The target is the phosphocarrier protein HPr from Paenibacillus.

Target sequence: MVTEGVTVRCQAGLHTRPAKLFALAAQRFRADITVEFEGRQAKGKSIISLLQLGAPKGSRLWVSAEGEDEREAVRALCELLRGCE

Starting minibinder sequence: SRRERREARADRMFFAFLDALDSDPERAKRILEALRRRLRGERSSFLLRGLRLLERFFAEAERRRAQ

Predicted structure:
């Protein structure tokens, strides 16, 4: 299992479009993906789960992945959160 | 599990809604109405909270288009 902390730079935080892009990207990986914000967890491949985190811009999230492509998944998903606008 | 399958189905409809939200508002509205029907009588706070979020997003998108 790999875990990385990332600050959300998306203009509206982890809202409609960034959450959709995150979930779609996460679905490309075989690893199980979890996002944690303020002690709450979301399934990284589920848009419903991600939207309910309500993470605003500047939020510190923890992205975890467990599976054969876990390192690639965490790297790609954290880069997505850092670079989204 | 049966719970996981229900959540996965709802999640796919959420994706379809978001795909249509800005480019095809009539389709987005139809998907939202279908979700309301599917979740009628639903007791899961997770799914009901999700539906309320989509209703809010649709209203926000309508306001943006009215400007």
């Amino acid at each position: 299992m790999v875990t990385e902390g990332v600050t959300v730079r998306c203009q509206a935080g982890l809202h409609t479009r960034p959450a959709k892009l995150f979930a779609l990207a996460a679905q490309r990986f075989r690893a199980d993906i979890t996002v944690e914000f303020e002690g709450r967890q979301a399934k990284g491949k589920s848009i419903i789960s991600l939207l309910q985190l309500g993470a605003p811009k500047g939020s510190r999230l923890w992205v975890s992945a467990e599976g054969e492509d876990e390192r690639e998944a965490v790297r790609a998903l954290c880069e997505l959160l850092r670079g989204c606008e | 599990s049966r719970r996981e399958r229900r959540e996965a189905r709802a999640d796919r409809m959420f994706f379809a809604f978001l795909d249509a939200l800005d480019s095809d508002p009539e389709r987005a509205k139809r998907i939202l109405e279908a979700l309301r029907r599917r979740l009628r009588g639903e007791r899961s706070s997770f799914l009901l909270r999700g539906l309320r979020l989509l209703e809010r997003f649709f209203a926000e998108a309508e306001r943006r288009r009215a400007q």

All structures and outcomes described here are computational predictions, and none has been measured.

Trial 1 makes the swap F46L in the binder's third helix. The starting design, which serves as the first template, has no reliably modelled placement on HPr, so no contacts can be assigned to F46. Predicted affinity falls. The leucine variant is also unplaced, leaving no structural explanation, and the swap is dropped.

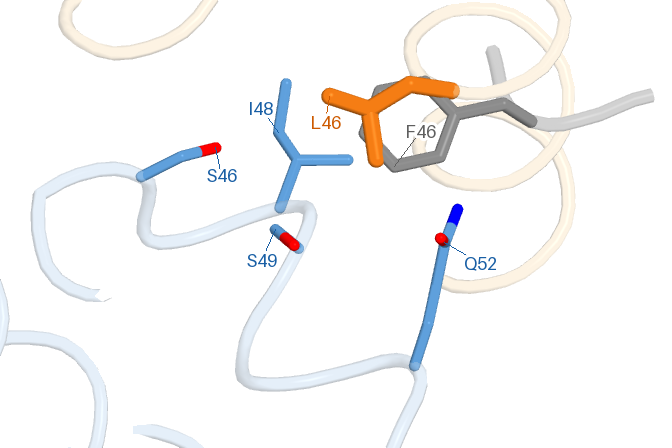
F46L near target S46, I48, S49 and Q52, with the old side chain in gray, the new one in orange and target residues in blue. Only one of the repeated predictions is pictured each time, with dashes for its possible hydrogen bonds; the text follows the consensus of the predictions, so the two can differ.

Trial 2 tests R49A in the same helix, where the arginine likewise has no assignable partner. The swap lowers predicted affinity. The binder still lacks a dependable position on the target, so contacts cannot account for the loss. R49 stays in the template.

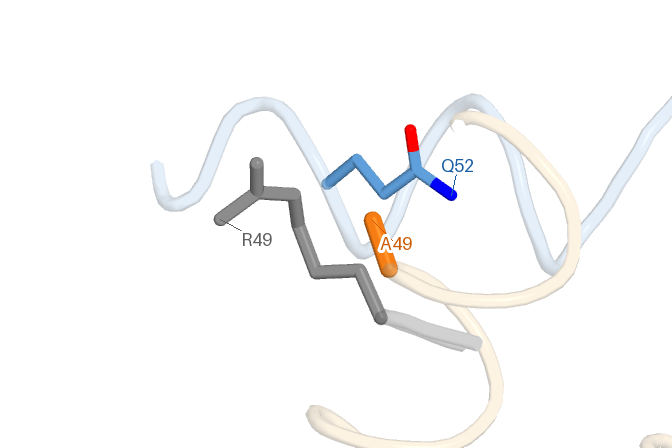
R49A beside target Q52.

Trial 3 introduces L35Y in the binder's second helix, at a leucine whose contacts are also undefined. Predicted affinity rises, and the variant becomes the template. The complex now has a credible arrangement, in which Y35 only grazes target I48. So marginal a contact hardly explains the gain; the larger aromatic side chain may instead help to position the binder's own helices.

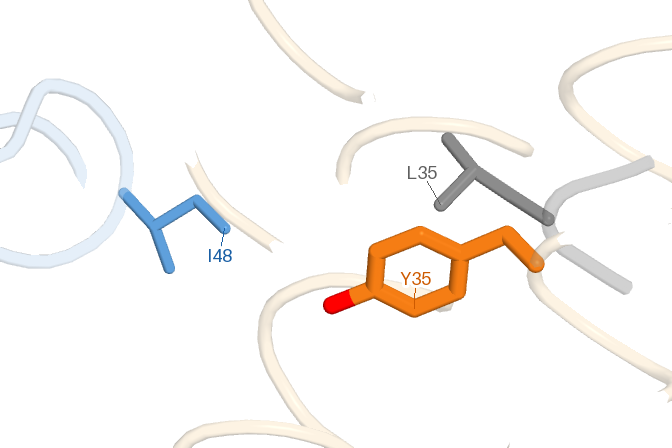
L35Y with target I48.

Trial 4 applies D11L to the first helix of this new template. D11 rests against target S46 and hydrogen-bonds to it, and also bonds to the backbone of target I47 and I48. There is a large fall in predicted affinity, and the model can no longer place the binder reliably. Target I47 and I48 lie at the start of a helix, where backbone NH groups lack their usual partners. Aspartate is well suited to capping such an end, and the likely problem is that leucine, though similar in size, cannot accept these hydrogen bonds. D11 is retained.

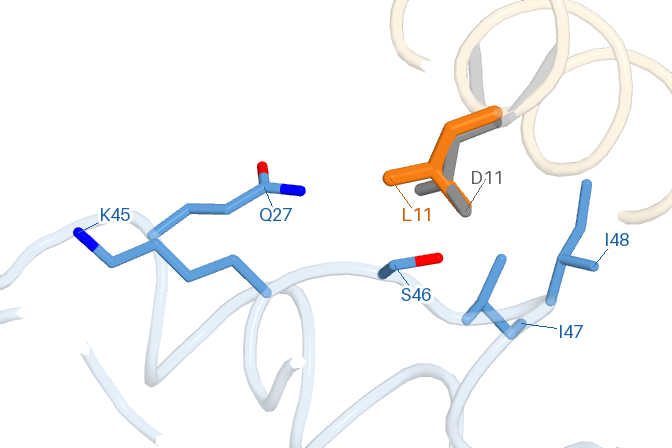
D11L, overlaid on the template's pose, with target K45, S46, I47 and I48.

Trial 5 repeats F46L, now with Y35 present. Here the binder's F46 packs against target I48 and S49, while its backbone hydrogen-bonds to target Q52. Predicted affinity falls steeply. No trustworthy pose remains, which suggests that the broad phenylalanine ring supports this part of the interface in a way the smaller, branched leucine cannot. The template is unchanged.

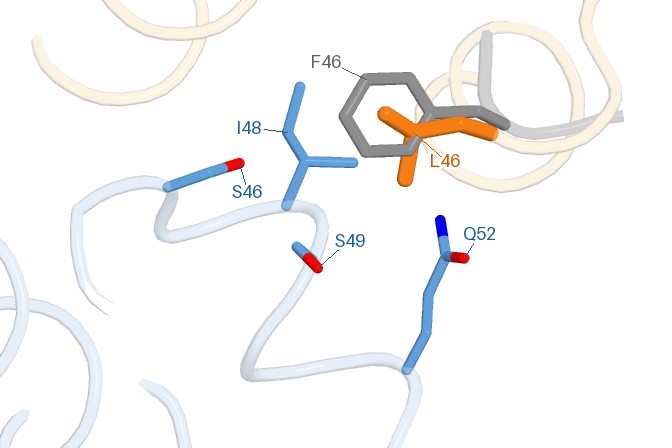
F46L among target S46, I48, S49 and Q52.

Trial 6 makes L53F in the binder's third helix, where the leucine lies against target L51. Predicted affinity is essentially unchanged. The phenylalanine keeps that contact and extends to target Q52. The site appears to have room for a larger nonpolar group without rewarding it, and the template keeps L53.

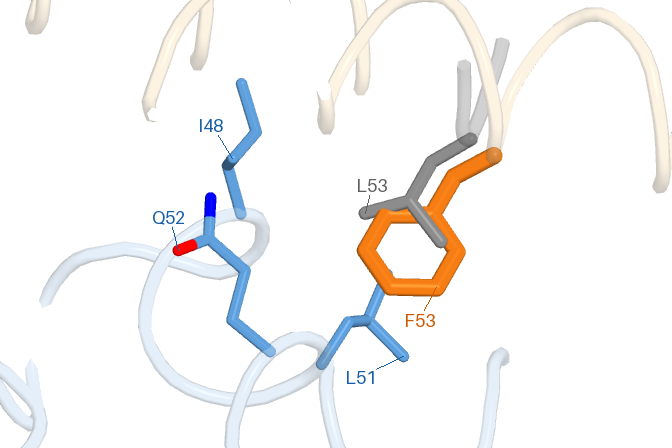
L53F with target I48, L51 and Q52.

Trial 7 tests F14L in the first helix. The binder's F14 sits on a hydrophobic patch formed by target I47, I48 and L51. The result is a sharp fall in predicted affinity, and the variant has no well-defined position on HPr. Leucine preserves the nonpolar character but is probably too small to cover the patch as the ring does. F14 remains.

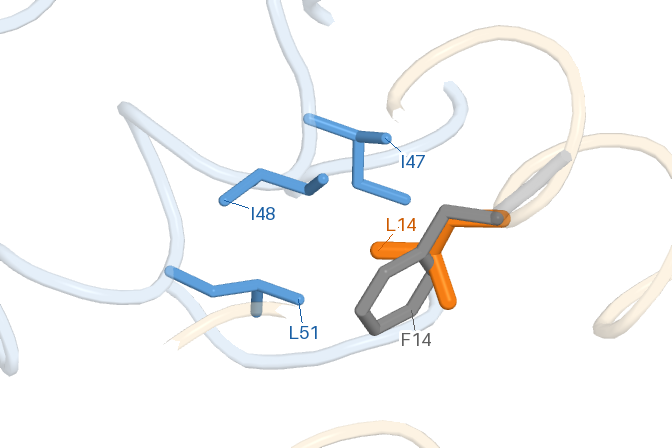
F14L against target I47, I48 and L51.

Trial 8 introduces D11Y, replacing the binder aspartate that hydrogen-bonds to target S46 and the backbone of I47 and I48. Predicted affinity falls by a wide margin, and the placement becomes uncertain. Tyrosine can form hydrogen bonds, but its neutral hydroxyl sits at the end of a long, bulky side chain. Together with D11L, this points to a need for a short, charged acceptor at the end of the target helix. The swap is discarded.

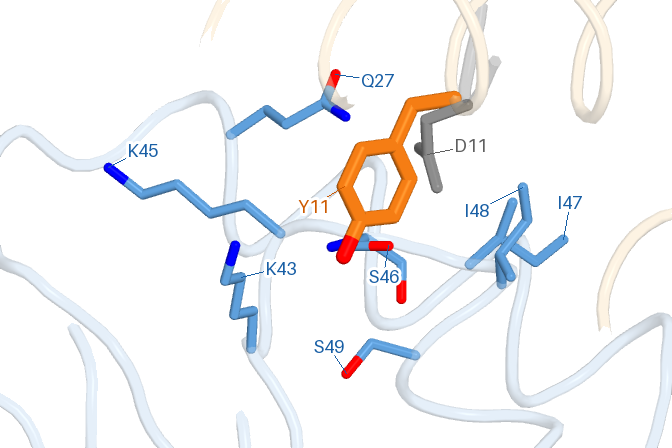
D11Y, overlaid on the template's pose, with target K43, K45, S46, I47 and I48.

Trial 9 makes F15Y in the binder's first helix. F15 packs against target K20 and L24 on one helix and I47 on another. With tyrosine, predicted affinity falls and the binder is no longer placed with confidence. The added hydroxyl makes the side chain longer and more polar, which may be a poor fit for the space between these residues. The template stays as it is.

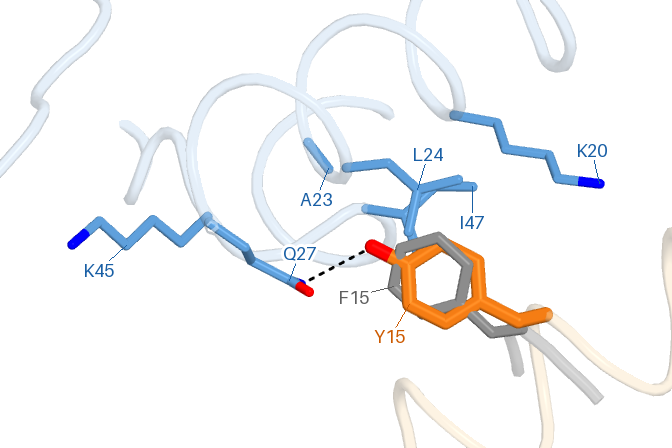
F15Y with target K20, A23, L24, Q27 and I47.

Trial 10 returns to R49A, this time on the template carrying Y35. The binder's R49 both packs against target Q52 and hydrogen-bonds to it. Predicted affinity rises, and the template now carries L35Y+R49A. Alanine still touches Q52, but the side-chain hydrogen bond is gone, as is the bond from the binder's F46 backbone to Q52. The contacts therefore do not explain the gain, although alanine's preference for helices and its lack of a flexible side chain may contribute. The same swap lowered predicted affinity in the starting design, so its effect depends on the rest of the binder.

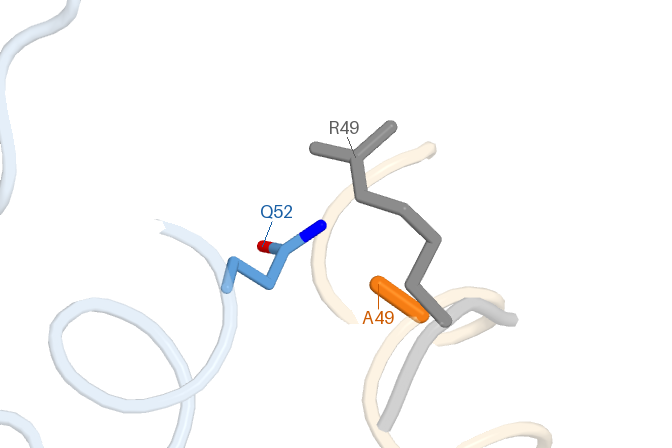
R49A next to target Q52.

Trial 11 tries F46L with A49 in place. The binder's F46 still lies against target I48 and S49, though without its backbone bond to Q52. A large fall in predicted affinity follows. This time the pose survives and leucine touches the same residues, so the identity of the partners does not explain the difference. Leucine has fared worse in each background, consistent with the ring giving fuller packing against the target or within the binder. F46 is kept.

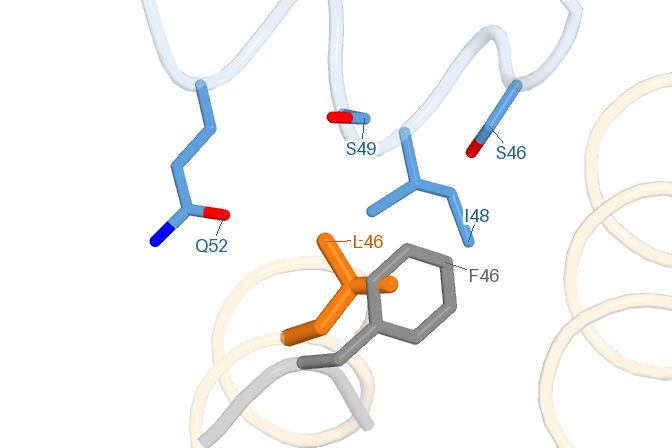
F46L with target S46, I48, S49 and Q52.

Trial 12 tests F15I, replacing the binder phenylalanine that contacts target K20, L24 and I47. Predicted affinity rises greatly, and I15 joins Y35 and A49 in the template. Isoleucine touches the same target residues, so the gain presumably comes from a better fit to them. Read alongside F15Y, the result suggests that this site prefers a compact, wholly nonpolar side chain. Shrinking a ring thus helps at binder position 15, whereas it hurts at neighboring position 14.

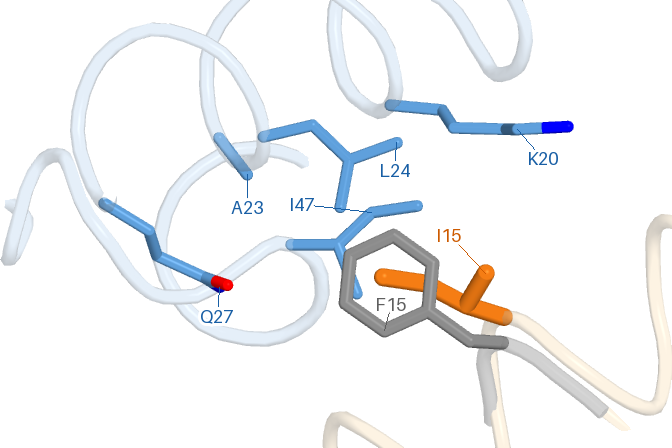
F15I among target K20, A23, L24, Q27 and I47.

Trial 13 makes L53Q at the binder leucine that packs against target L51. The swap brings a fall in predicted affinity. Glutamine still reaches L51, while the binder's D11 shifts its packing from target I47 to I48. A polar amide is probably a poorer partner for the target leucine than either leucine or phenylalanine, though the small shift elsewhere could also matter. L53 is retained.

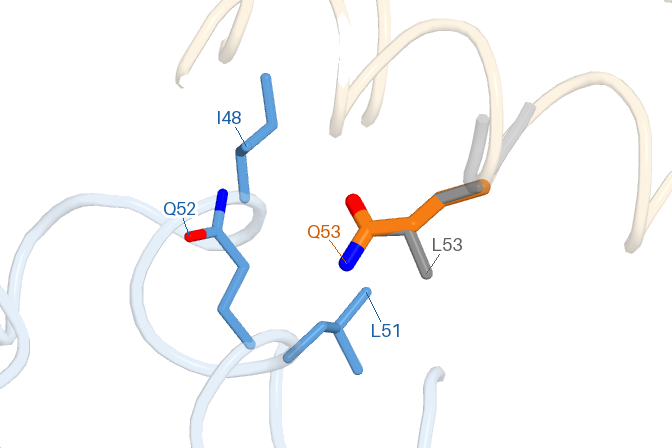
L53Q with target I48, L51 and Q52.

Trial 14 introduces G50Y in the binder's third helix, where the glycine makes only glancing contact with target I48. Predicted affinity falls sharply, and no reliable pose is found. Having no side chain, glycine may let this helix approach I48 closely, whereas a tyrosine ring would crowd the interface. A light contact need not mean that there is space to fill. The template keeps G50.

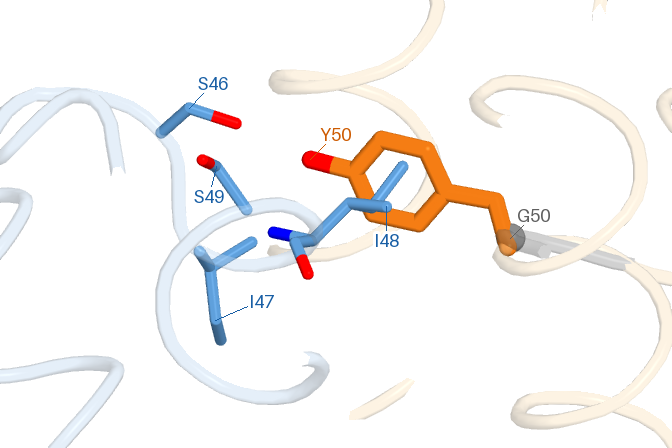
G50Y, overlaid on the template's pose, with target S46, I47, I48 and S49.

Trial 15 revisits L53F, now with A49 and I15 present. The binder's L53 again rests on target L51. Predicted affinity holds about level. As before, phenylalanine contacts both L51 and Q52 of the target, and the added reach brings no evident benefit. Nonpolar character seems to count for more than size here, and L53 stays.

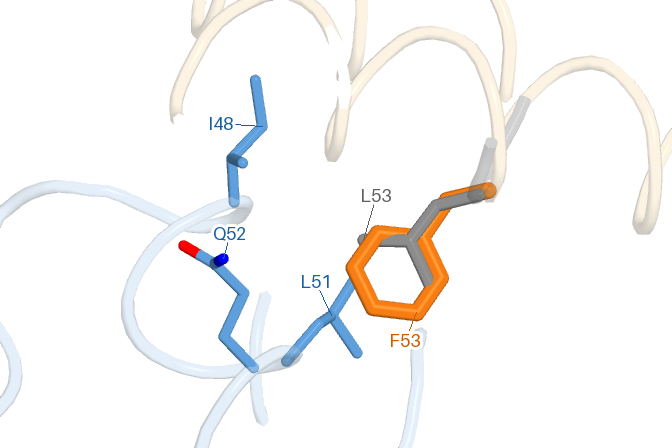
L53F beside target I48, L51 and Q52.

Trial 16 makes K29R in the binder's second helix, at a lysine with no persistent contact to HPr. There is no appreciable change in predicted affinity. Arginine preserves the positive charge and also stays clear of the target, so it probably has little to alter. The swap is not carried forward.

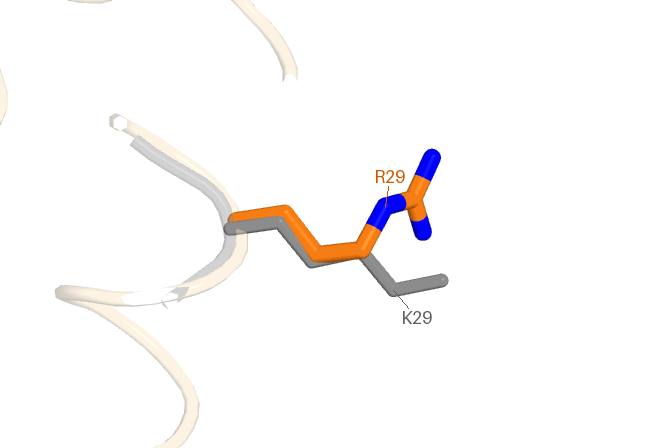
K29R, with no target residue near enough to be drawn.

Trial 17 tests K29E, reversing the charge of the same binder lysine, which lies away from the interface. Predicted affinity again stays about the same. Glutamate finds no steady partner on the target either, suggesting that charge at this position has little influence. The template keeps K29.

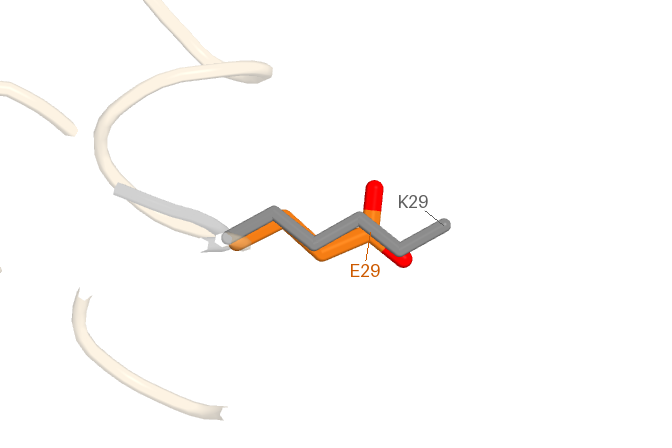
K29E, with no target residue in drawing range.

The best design overall is the template reached in trial 12, L35Y+R49A+F15I. Its predicted affinity is far above that of the starting design, and its interface is modelled with confidence.

Final sequence: SRRERREARADRMFIAFLDALDSDPERAKRILEAYRRRLRGERSSFLLAGLRLLERFFAEAERRRAQ

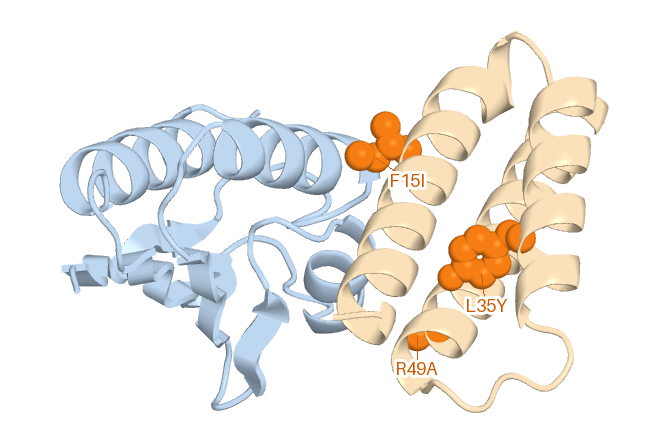
The whole final complex, with HPr in pale blue, the binder in pale orange and the side chains that differ from the start as orange spheres.

On this surface of HPr, the predictions favor a precise polar anchor beside a well-fitted nonpolar face, supplied by the binder's first and third helices. The anchor is aspartate at binder position 11, which bonds to target S46 and the backbone of I47 and I48. Phenylalanine is favored at position 14, over target I47, I48 and L51, and at position 46, against target I48 and S49. Position 15 does best with a compact isoleucine against target K20, L24 and I47. Position 53 accepts either leucine or phenylalanine against target L51. Glycine at 50 is preferred to tyrosine, and alanine at 49 is preferred to arginine once Y35 is present. Y35 itself helps despite scarcely meeting the target.

The modelled interface also includes salt bridges from binder E7 to target K43 and from binder D19 to target K20. Binder L18 packs against target T16, and binder F57 against target H15, T16 and L51. These binder positions were not varied, so their individual importance is untested.

The predictions argue against replacing the aspartate anchor with a nonpolar or bulky residue, reducing F14 or F46 to leucine, placing tyrosine at 15 or 50, or putting a polar glutamine at 53. The charge at binder position 29 appears to matter little.